The target is an XRE family transcriptional regulator from Allomeiothermus silvanus.

Target sequence: MYTMAASAGQIEYHFGKFLRHIREKYKFTQEDVARIIDKSTAYVSNAENGKLGADKIAAIIEAFIDHFLS

Starting antibody Fv, numbered sequentially along each chain: VH: EVQLVESGGGLVQPGGSLRLSCAASGYRLKILGVNWVRQAPGKGLEWVGWIFRKLERSTYAADFKRRFTFSLDTSKSTAYLQMNSLRAEDTAVYYCAKETLDIESFTIYFGVWGQGTLVTVSS VL: DIQMTQSPSSLSASVGDRVTITCSASQDIDSYLNWYQQKPGKAPKVLIYFASNLASGVPSRFSGSGSGTDFTLTISSLQPEDFATYYCQQDYSSTSTFGQGTKVEIK

Predicted complex (target, then binder):
Amino acid sequence: MYTMAASAGQIEYHFGKFLRHIREKYKFTQEDVARIIDKSTAYVSNAENGKLGADKIAAIIEAFIDHFLS
Amino acid sequence: EVQLVESGGGLVQPGGSLRLSCAASGYRLKILGVNWVRQAPGKGLEWVGWIFRKLERSTYAADFKRRFTFSLDTSKSTAYLQMNSLRAEDTAVYYCAKETLDIESFTIYFGVWGQGTLVTVSS
Amino acid sequence: DIQMTQSPSSLSASVGDRVTITCSASQDIDSYLNWYQQKPGKAPKVLIYFASNLASGVPSRFSGSGSGTDFTLTISSLQPEDFATYYCQQDYSSTSTFGQGTKVEIK
């Protein structure tokens, strides 16, 4: 069954795919995104690869999306 | 509440230039993900490109790359499409569109559209 | 660029008919496929996003399905206000593309 409700691993995965998709669409490097959200490049790489915890995703969404899609 | 209003269309001769404006209201201020879409009379929608506020990172459809330039004035909440070396086939209604994010599915779509502005390229 | 091919290019239908429109992508686009409705003289309006999500305010007679390369928009019971042109749009790549459109006309 396809559903929008995600388990913990799935929300990190879907957010990671989204973040990479948006970054590539706007032609940003991971360093560009890191600077925008005031984090390290490794932090961005971890987020894109689904390794960042769900508790941190909301803050990244606000920082990144507000900056680009407000 | 977000509104987009295009302006600057009109009649221009082949080889001429025209600057279109897309004024945003109902939000503060940043225009990110603004896209230009055109539609020739009786034809379908064609994506022209998008403006990216962080300087000179614009993506163009291949045919438009050298003749069209995108810019943004954040103080006026307005995006611009500068069209040069216009040809008859550039005759179209030009729309600007804002991407909308659905957080539940992490997807984007063109959620807000302007009314369009007509550009006619004719002798 | 990713080519989007809609079928049919036009169709004639009566109020109450079930209408099906298809959209095929030249490569796998996951579910990054949106559907728009456009009436003459008006800007397009989003109906469906991410292949199957109904946009706010859109009647439930509209539905979308598919993933990968093949996608379908269905209108379960056509209403007078549904006579319009419908476009699919991929937003998978950095260069978005639209299908050529499907015009739904009164029979």

All structures here, and all verdicts on whether an edit strengthens, weakens or preserves binding, are computed rather than measured.

## Trial 1: Heavy-chain I108F

Problem: Heavy-chain Ile108, in CDR-H3, rests against target Ile22. What does I108F do?

Solution: It is predicted to be harmful and is dropped. No reliable pose emerges, so contacts cannot explain why.

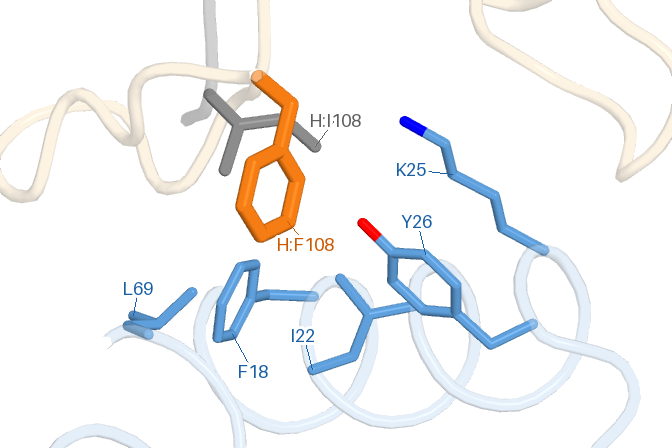
Heavy-chain I108F, with the old side chain gray, the new one orange, and target residues including Ile22 and Tyr26 blue. Throughout, dashed lines are the polar contacts of just the one model drawn; the text goes by what most predictions agree on, which may be fewer bonds.

## Trial 2: Heavy-chain G33M

Problem: Heavy-chain Gly33, in CDR-H1, has no consistent target contact. How does G33M fare?

Solution: It scores above the start and becomes the working design. Methionine meets target Tyr26 and Phe68, probably filling a hydrophobic space that glycine leaves empty. Heavy-chain Arg28 also gains a salt bridge to target Asp66.

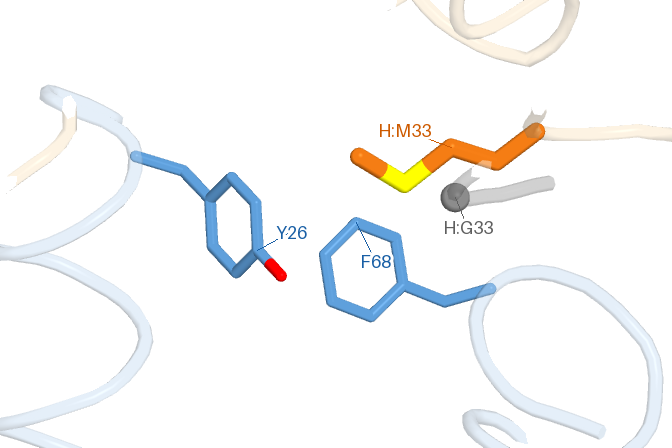
Heavy-chain G33M beside target Tyr26 and Phe68, with the old binder laid onto the new pose.

## Trial 3: Heavy-chain I31N and F106L

Problem: Heavy-chain Ile31 has no steady partner, while heavy-chain Phe106 touches target Met4, His14, Phe15 and Phe18. What happens with I31N and F106L together?

Solution: The pair greatly outperforms the working design in silico and is carried forward. Leucine keeps target Phe15 and Phe18. Asparagine hydrogen-bonds to the target backbone at Ile65, Phe68 and Leu69 and lies against Asp66, His67 and Phe68. Its amide may suit the exposed backbone where this helix ends, but neither edit can be credited alone.

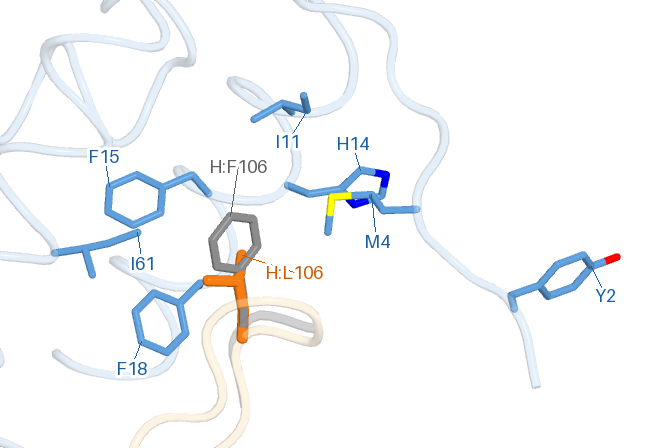
Heavy-chain F106L near target Met4, His14, Phe15 and Phe18.

## Trial 4: Heavy-chain L101F

Problem: Heavy-chain Leu101 touches target Phe18 and Leu69, and its backbone bonds to that of target Ser70. How does L101F compare?

Solution: It scores far below the working design, so leucine stays. The ring adds target Ile65, but heavy-chain positions 99 and 101 lose their backbone bonds to target Ser70, suggesting that the bulk displaces the target's tail.

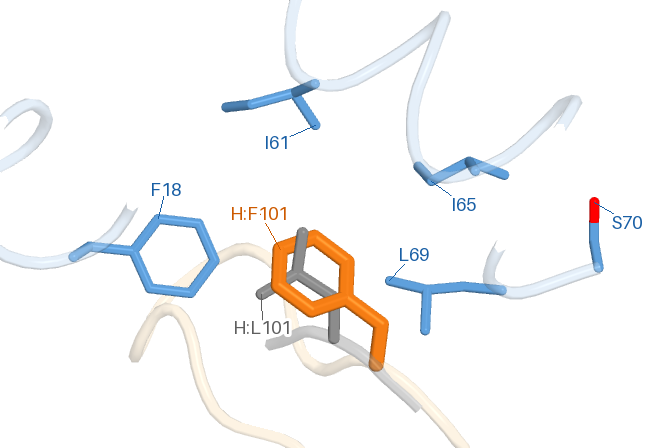
Heavy-chain L101F with target Phe18, Ile65, Leu69 and Ser70.

## Trial 5: Heavy-chain N31D

Problem: Heavy-chain Asn31 hydrogen-bonds to the target backbone at Ile65, Phe68 and Leu69. What follows from N31D?

Solution: It is predicted to be tolerated, scoring about level, and the working design keeps asparagine. Aspartate loses those bonds and touches only target His67. A new salt bridge from heavy-chain Lys30 to target Asp66 may compensate.

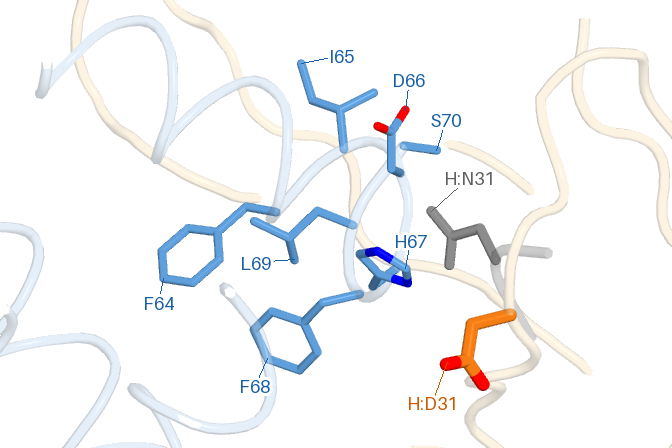
Heavy-chain N31D beside target Phe64 through Ser70.

## Trial 6: Heavy-chain K54F

Problem: Heavy-chain Lys54, in CDR-H2, forms a salt bridge with target Asp38 and a backbone hydrogen bond to target Arg35, and touches target Ile36 and His67. What does K54F bring?

Solution: It is predicted to be very damaging and is discarded. Phenylalanine contacts target Arg35, Ile36 and His67, but that packing apparently cannot replace the two lost polar links.

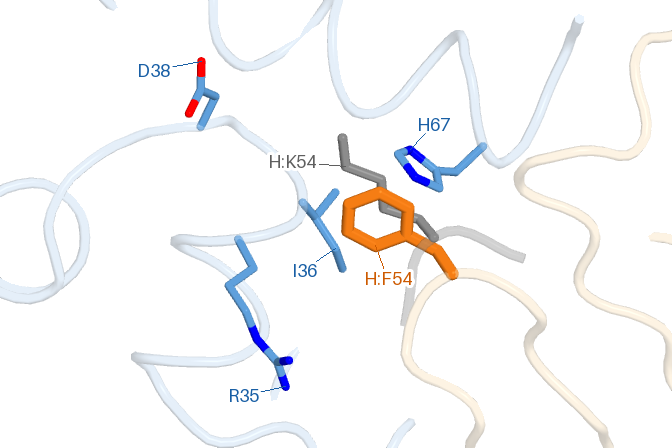
Heavy-chain K54F among target Arg35, Ile36, Asp38 and His67.

## Trial 7: Heavy-chain I108F in a new setting

Problem: Heavy-chain Ile108 now touches target Ile22, Tyr26 and Leu69. How does I108F fare here?

Solution: It badly underperforms in silico, and isoleucine remains. The ring trades target Leu69 for Phe68, while heavy-chain Lys98 and Glu99 lose hold of target Ser70. Crowding near the target's tail is a plausible cause.

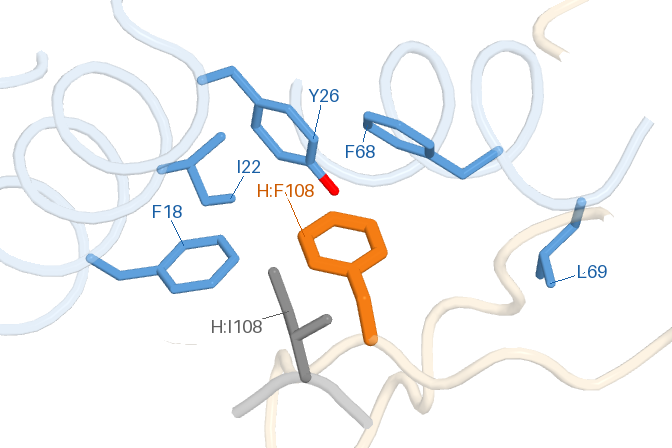
Heavy-chain I108F with target Ile22, Tyr26, Phe68 and Leu69.

## Trial 8: Heavy-chain K98N

Problem: Heavy-chain Lys98 leans on target Ser70. What is the effect of K98N?

Solution: It scores far below the working design and is set aside. Asparagine gains a hydrogen bond to target Ser70, while heavy-chain Asn31 loses one to target Ile65. That loss also accompanies the tolerated N31D, so the contacts explain little.

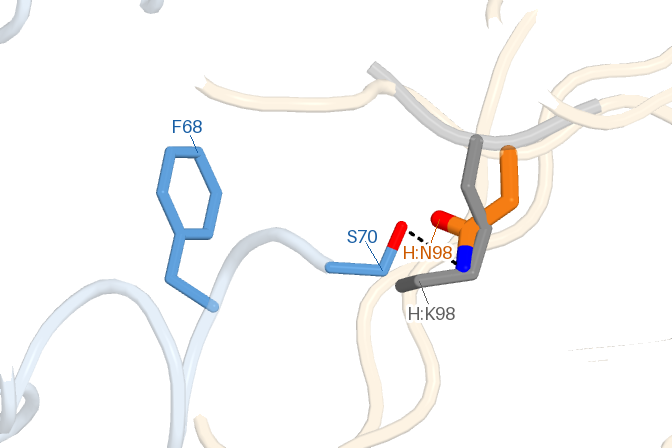
Heavy-chain K98N near target Phe68 and Ser70.

## Trial 9: Heavy-chain N31K and light-chain Y32S

Problem: Heavy-chain Asn31 bonds to the end of the target's last helix, and light-chain Tyr32 touches target His21. What do N31K and Y32S do together?

Solution: They are predicted to be very harmful, and neither is kept. Without a dependable pose or either edit tested alone, the cause stays open.

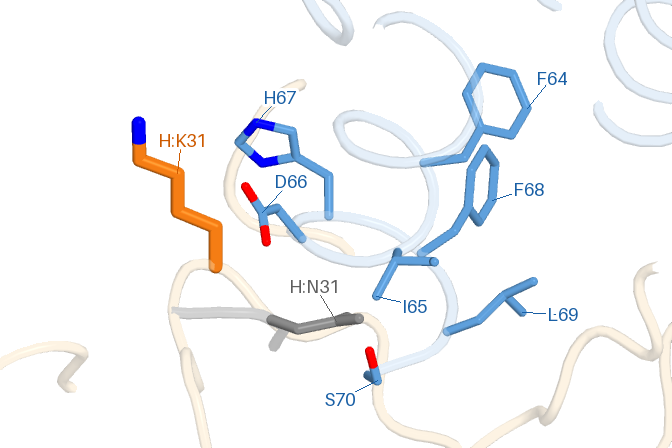
Heavy-chain N31K with target Phe64 through Ser70.

## Trial 10: Heavy-chain F52G and E56Q

Problem: Heavy-chain Phe52 sits among target Phe28, Ile36, His67 and Phe68, whereas heavy-chain Glu56 has no regular partner. How do F52G and E56Q compare?

Solution: The pair scores far below the working design and is dropped. Neither new residue holds a target contact. Losing the ring's packing is the likelier cause, though the edits are not separated.

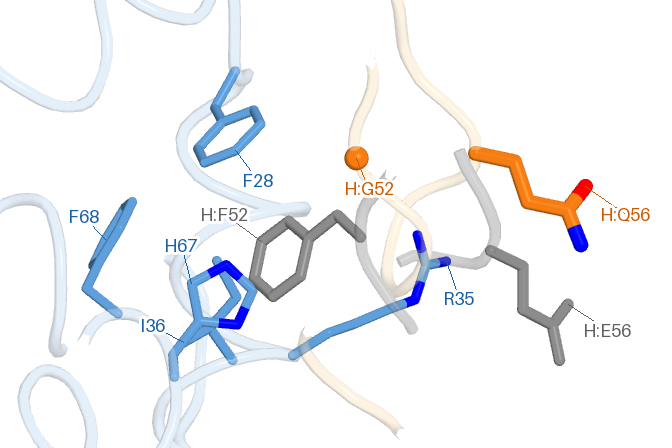
Heavy-chain F52G and E56Q with target Phe28, Ile36, His67 and Phe68.

## Trial 11: Heavy-chain I103V and I108F

Problem: Heavy-chain Ile103 meets target Ile61, and heavy-chain Ile108 meets target Ile22, Tyr26 and Leu69. What if I103V accompanies I108F?

Solution: The combination is predicted to be severely damaging, so both isoleucines stay. Valine only grazes target Ile65, while phenylalanine reaches additional target residues. I108F already fares badly alone, leaving valine's share unknown.

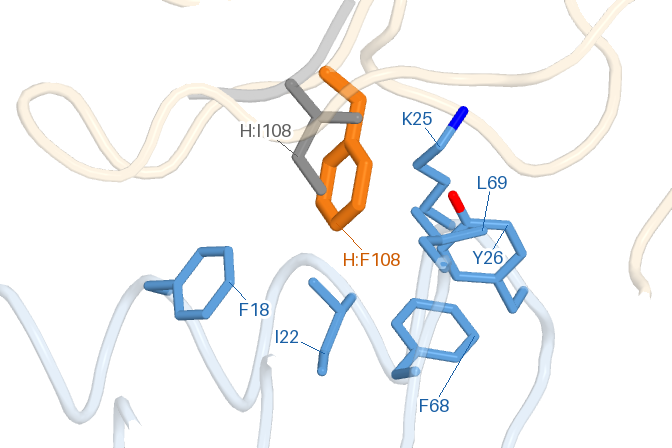
Heavy-chain I108F among target Phe18, Ile22, Lys25, Tyr26, Phe68 and Leu69.

## Trial 12: Light-chain Y92S

Problem: Light-chain Tyr92, in CDR-L3, only brushes target His21 and Lys25. What does Y92S change?

Solution: It strongly underperforms in silico and is rejected. Serine brushes the same residues, so local contacts offer no explanation. Several heavy-chain contacts rearrange, hinting that tyrosine helps position the binding loops.

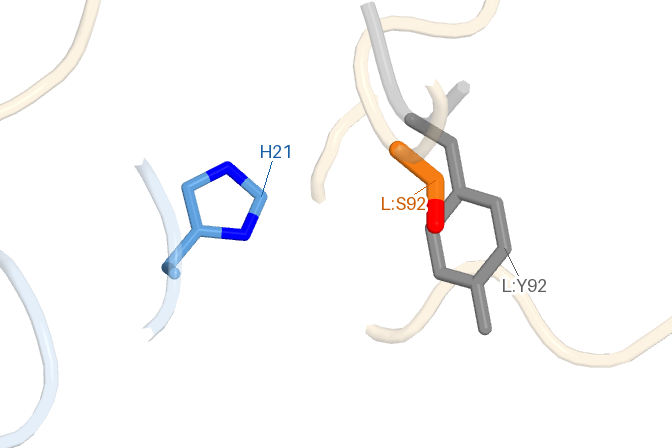
Light-chain Y92S near target His21.

## Trial 13: Light-chain Y32L

Problem: Light-chain Tyr32, in CDR-L1, lies against target His21. How does Y32L fare?

Solution: It scores far below the working design, which keeps tyrosine. Leucine still reaches target His21, so the reason is uncertain, but a flat aromatic ring may fit histidine better than a branched side chain does.

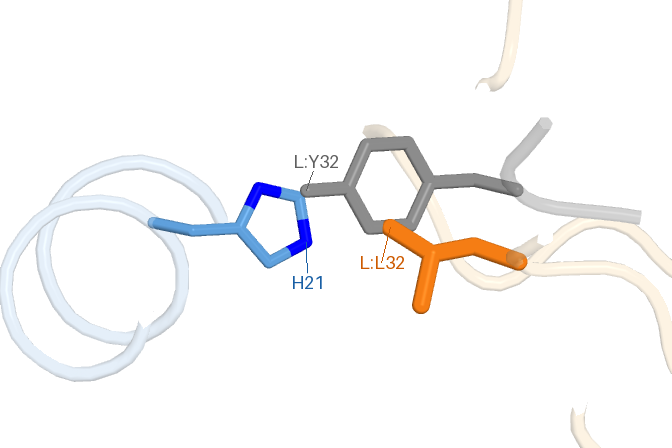
Light-chain Y32L beside target His21.

## Trial 14: Heavy-chain K54F and light-chain Y92D

Problem: Heavy-chain Lys54 engages target Arg35, Ile36, Asp38 and His67, while light-chain Tyr92 skims target His21 and Lys25. What comes of K54F with Y92D?

Solution: The pair is predicted to be highly damaging and is discarded. Phenylalanine touches target Phe28, Ile36 and His67 without the salt bridge, and aspartate just skims target His21. Given trial 6, K54F could suffice to explain this.

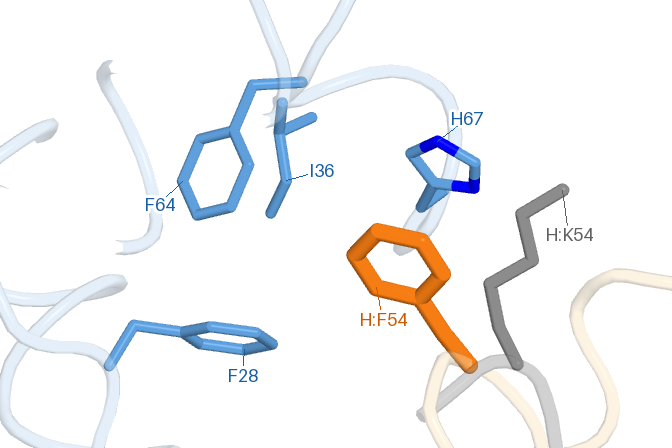
Heavy-chain K54F near target Phe28, Ile36 and His67, with the old binder laid onto the new pose.

## Trial 15: Heavy-chain I108F and light-chain Y92D

Problem: Heavy-chain Ile108 contacts target Ile22, Tyr26 and Leu69, and light-chain Tyr92 grazes target His21 and Lys25. How does I108F combine with Y92D?

Solution: The pair scores far below the working design and is not adopted. Aspartate keeps the faint contacts, while the ring meets target Phe18, Ile22 and Phe68. Links to target Ser70 vanish as in trial 7, again suggesting crowding, though Y92D may contribute.

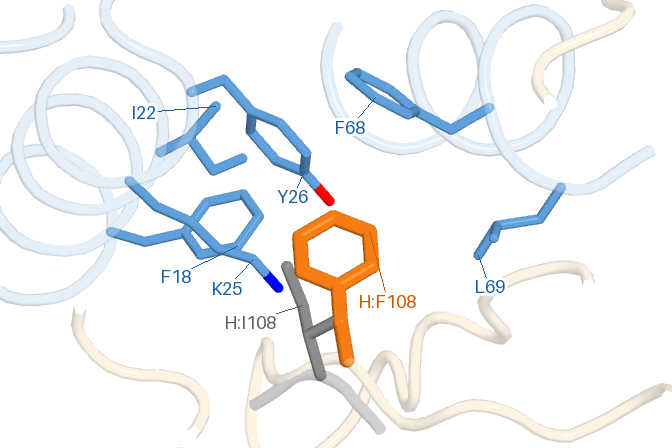
Heavy-chain I108F with target Phe18, Ile22, Tyr26 and Phe68.

## Trial 16: Heavy-chain R57L

Problem: Heavy-chain Arg57 forms a salt bridge with target Asp32. What does R57L do?

Solution: It is predicted to be very harmful, so arginine stays. Leucine finds no lasting contact, the pose shifts, and heavy-chain Arg28 loses its bridge to target Asp66. The original charge pair probably helps orient the antibody.

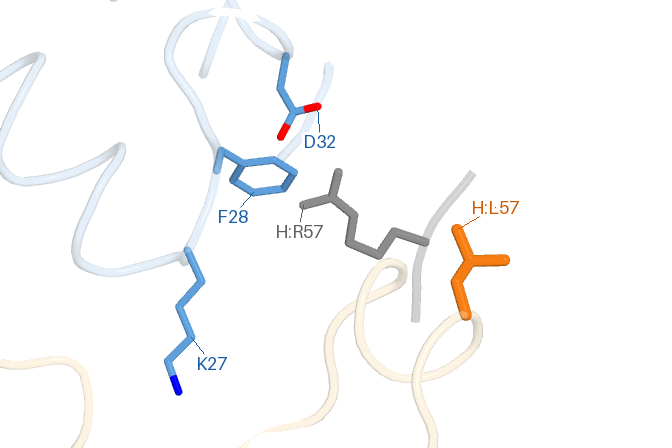
Heavy-chain R57L near target Lys27, Phe28 and Asp32.

## Trial 17: Heavy-chain R28K and E99L

Problem: Heavy-chain Arg28 forms salt bridges with target Glu62 and Asp66. Heavy-chain Glu99 pairs with target Lys25 and hydrogen-bonds to target Tyr26 and Ser70. How do R28K and E99L fare?

Solution: They heavily underperform in silico and are dropped. Lysine holds no target contact despite keeping the charge, and leucine only rests on target Tyr26. Lost polar links at either site could be responsible.

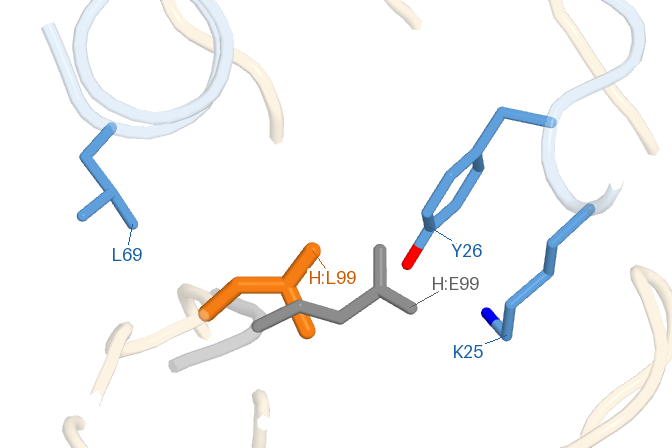
Heavy-chain E99L with target Lys25, Tyr26 and Leu69.

## Trial 18: Heavy-chain E99W

Problem: Heavy-chain Glu99 links to target Lys25, Tyr26 and Ser70. What happens with E99W?

Solution: It scores far below the working design and is rejected. No trustworthy pose results, but a bulky, neutral ring presumably cannot replace a carboxylate facing lysine.

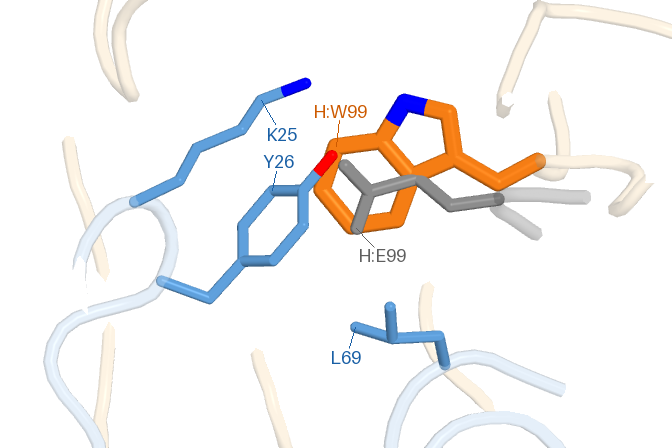
Heavy-chain E99W with target Lys25, Tyr26 and Leu69.

## What this target wants

The best design comes from trial 3, carries heavy-chain I31N, G33M and F106L, and scores far above the start with a confidently predicted interface.

Final sequence: VH: EVQLVESGGGLVQPGGSLRLSCAASGYRLKNLMVNWVRQAPGKGLEWVGWIFRKLERSTYAADFKRRFTFSLDTSKSTAYLQMNSLRAEDTAVYYCAKETLDIESLTIYFGVWGQGTLVTVSS VL: DIQMTQSPSSLSASVGDRVTITCSASQDIDSYLNWYQQKPGKAPKVLIYFASNLASGVPSRFSGSGSGTDFTLTISSLQPEDFATYYCQQDYSSTSTFGQGTKVEIK

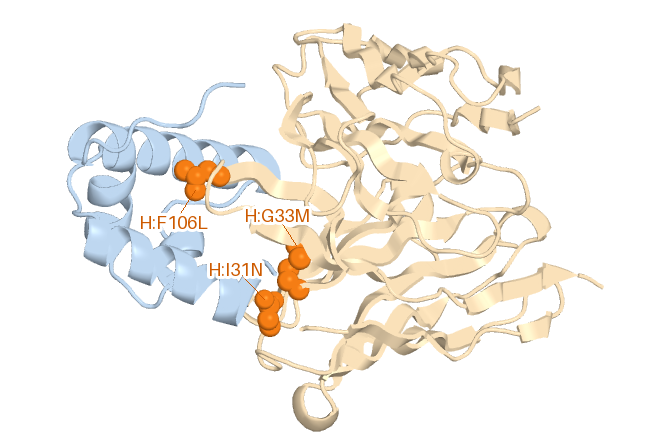
The final complex, with the target pale blue, the binder pale orange and changed side chains as orange spheres.

The predictions favor a hydrophobic center built from the heavy chain. Its Met33, Trp50 and Phe52 cover target Tyr26, Phe28 and Phe68, while its aliphatic Leu101, Ile103, Leu106 and Ile108 meet target Phe15, Phe18, Ile22, Ile61 and Leu69.

Around that center, they favor complementary charges: heavy-chain Arg28, Lys54 and Arg57 facing the target's acidic residues, and heavy-chain Glu99 and light-chain Asp91 facing target Lys25. Heavy-chain position 31 accepts asparagine or aspartate. Heavy-chain Lys98 and light-chain Tyr32 and Tyr92 are preferred to the replacements tried, despite modest contacts.

They disfavor phenylalanine at heavy-chain positions 101 and 108, hydrophobic replacements for salt-bridging residues, and probably removal of the heavy-chain Phe52 ring. A larger side chain can touch more of this target and still lower predicted binding.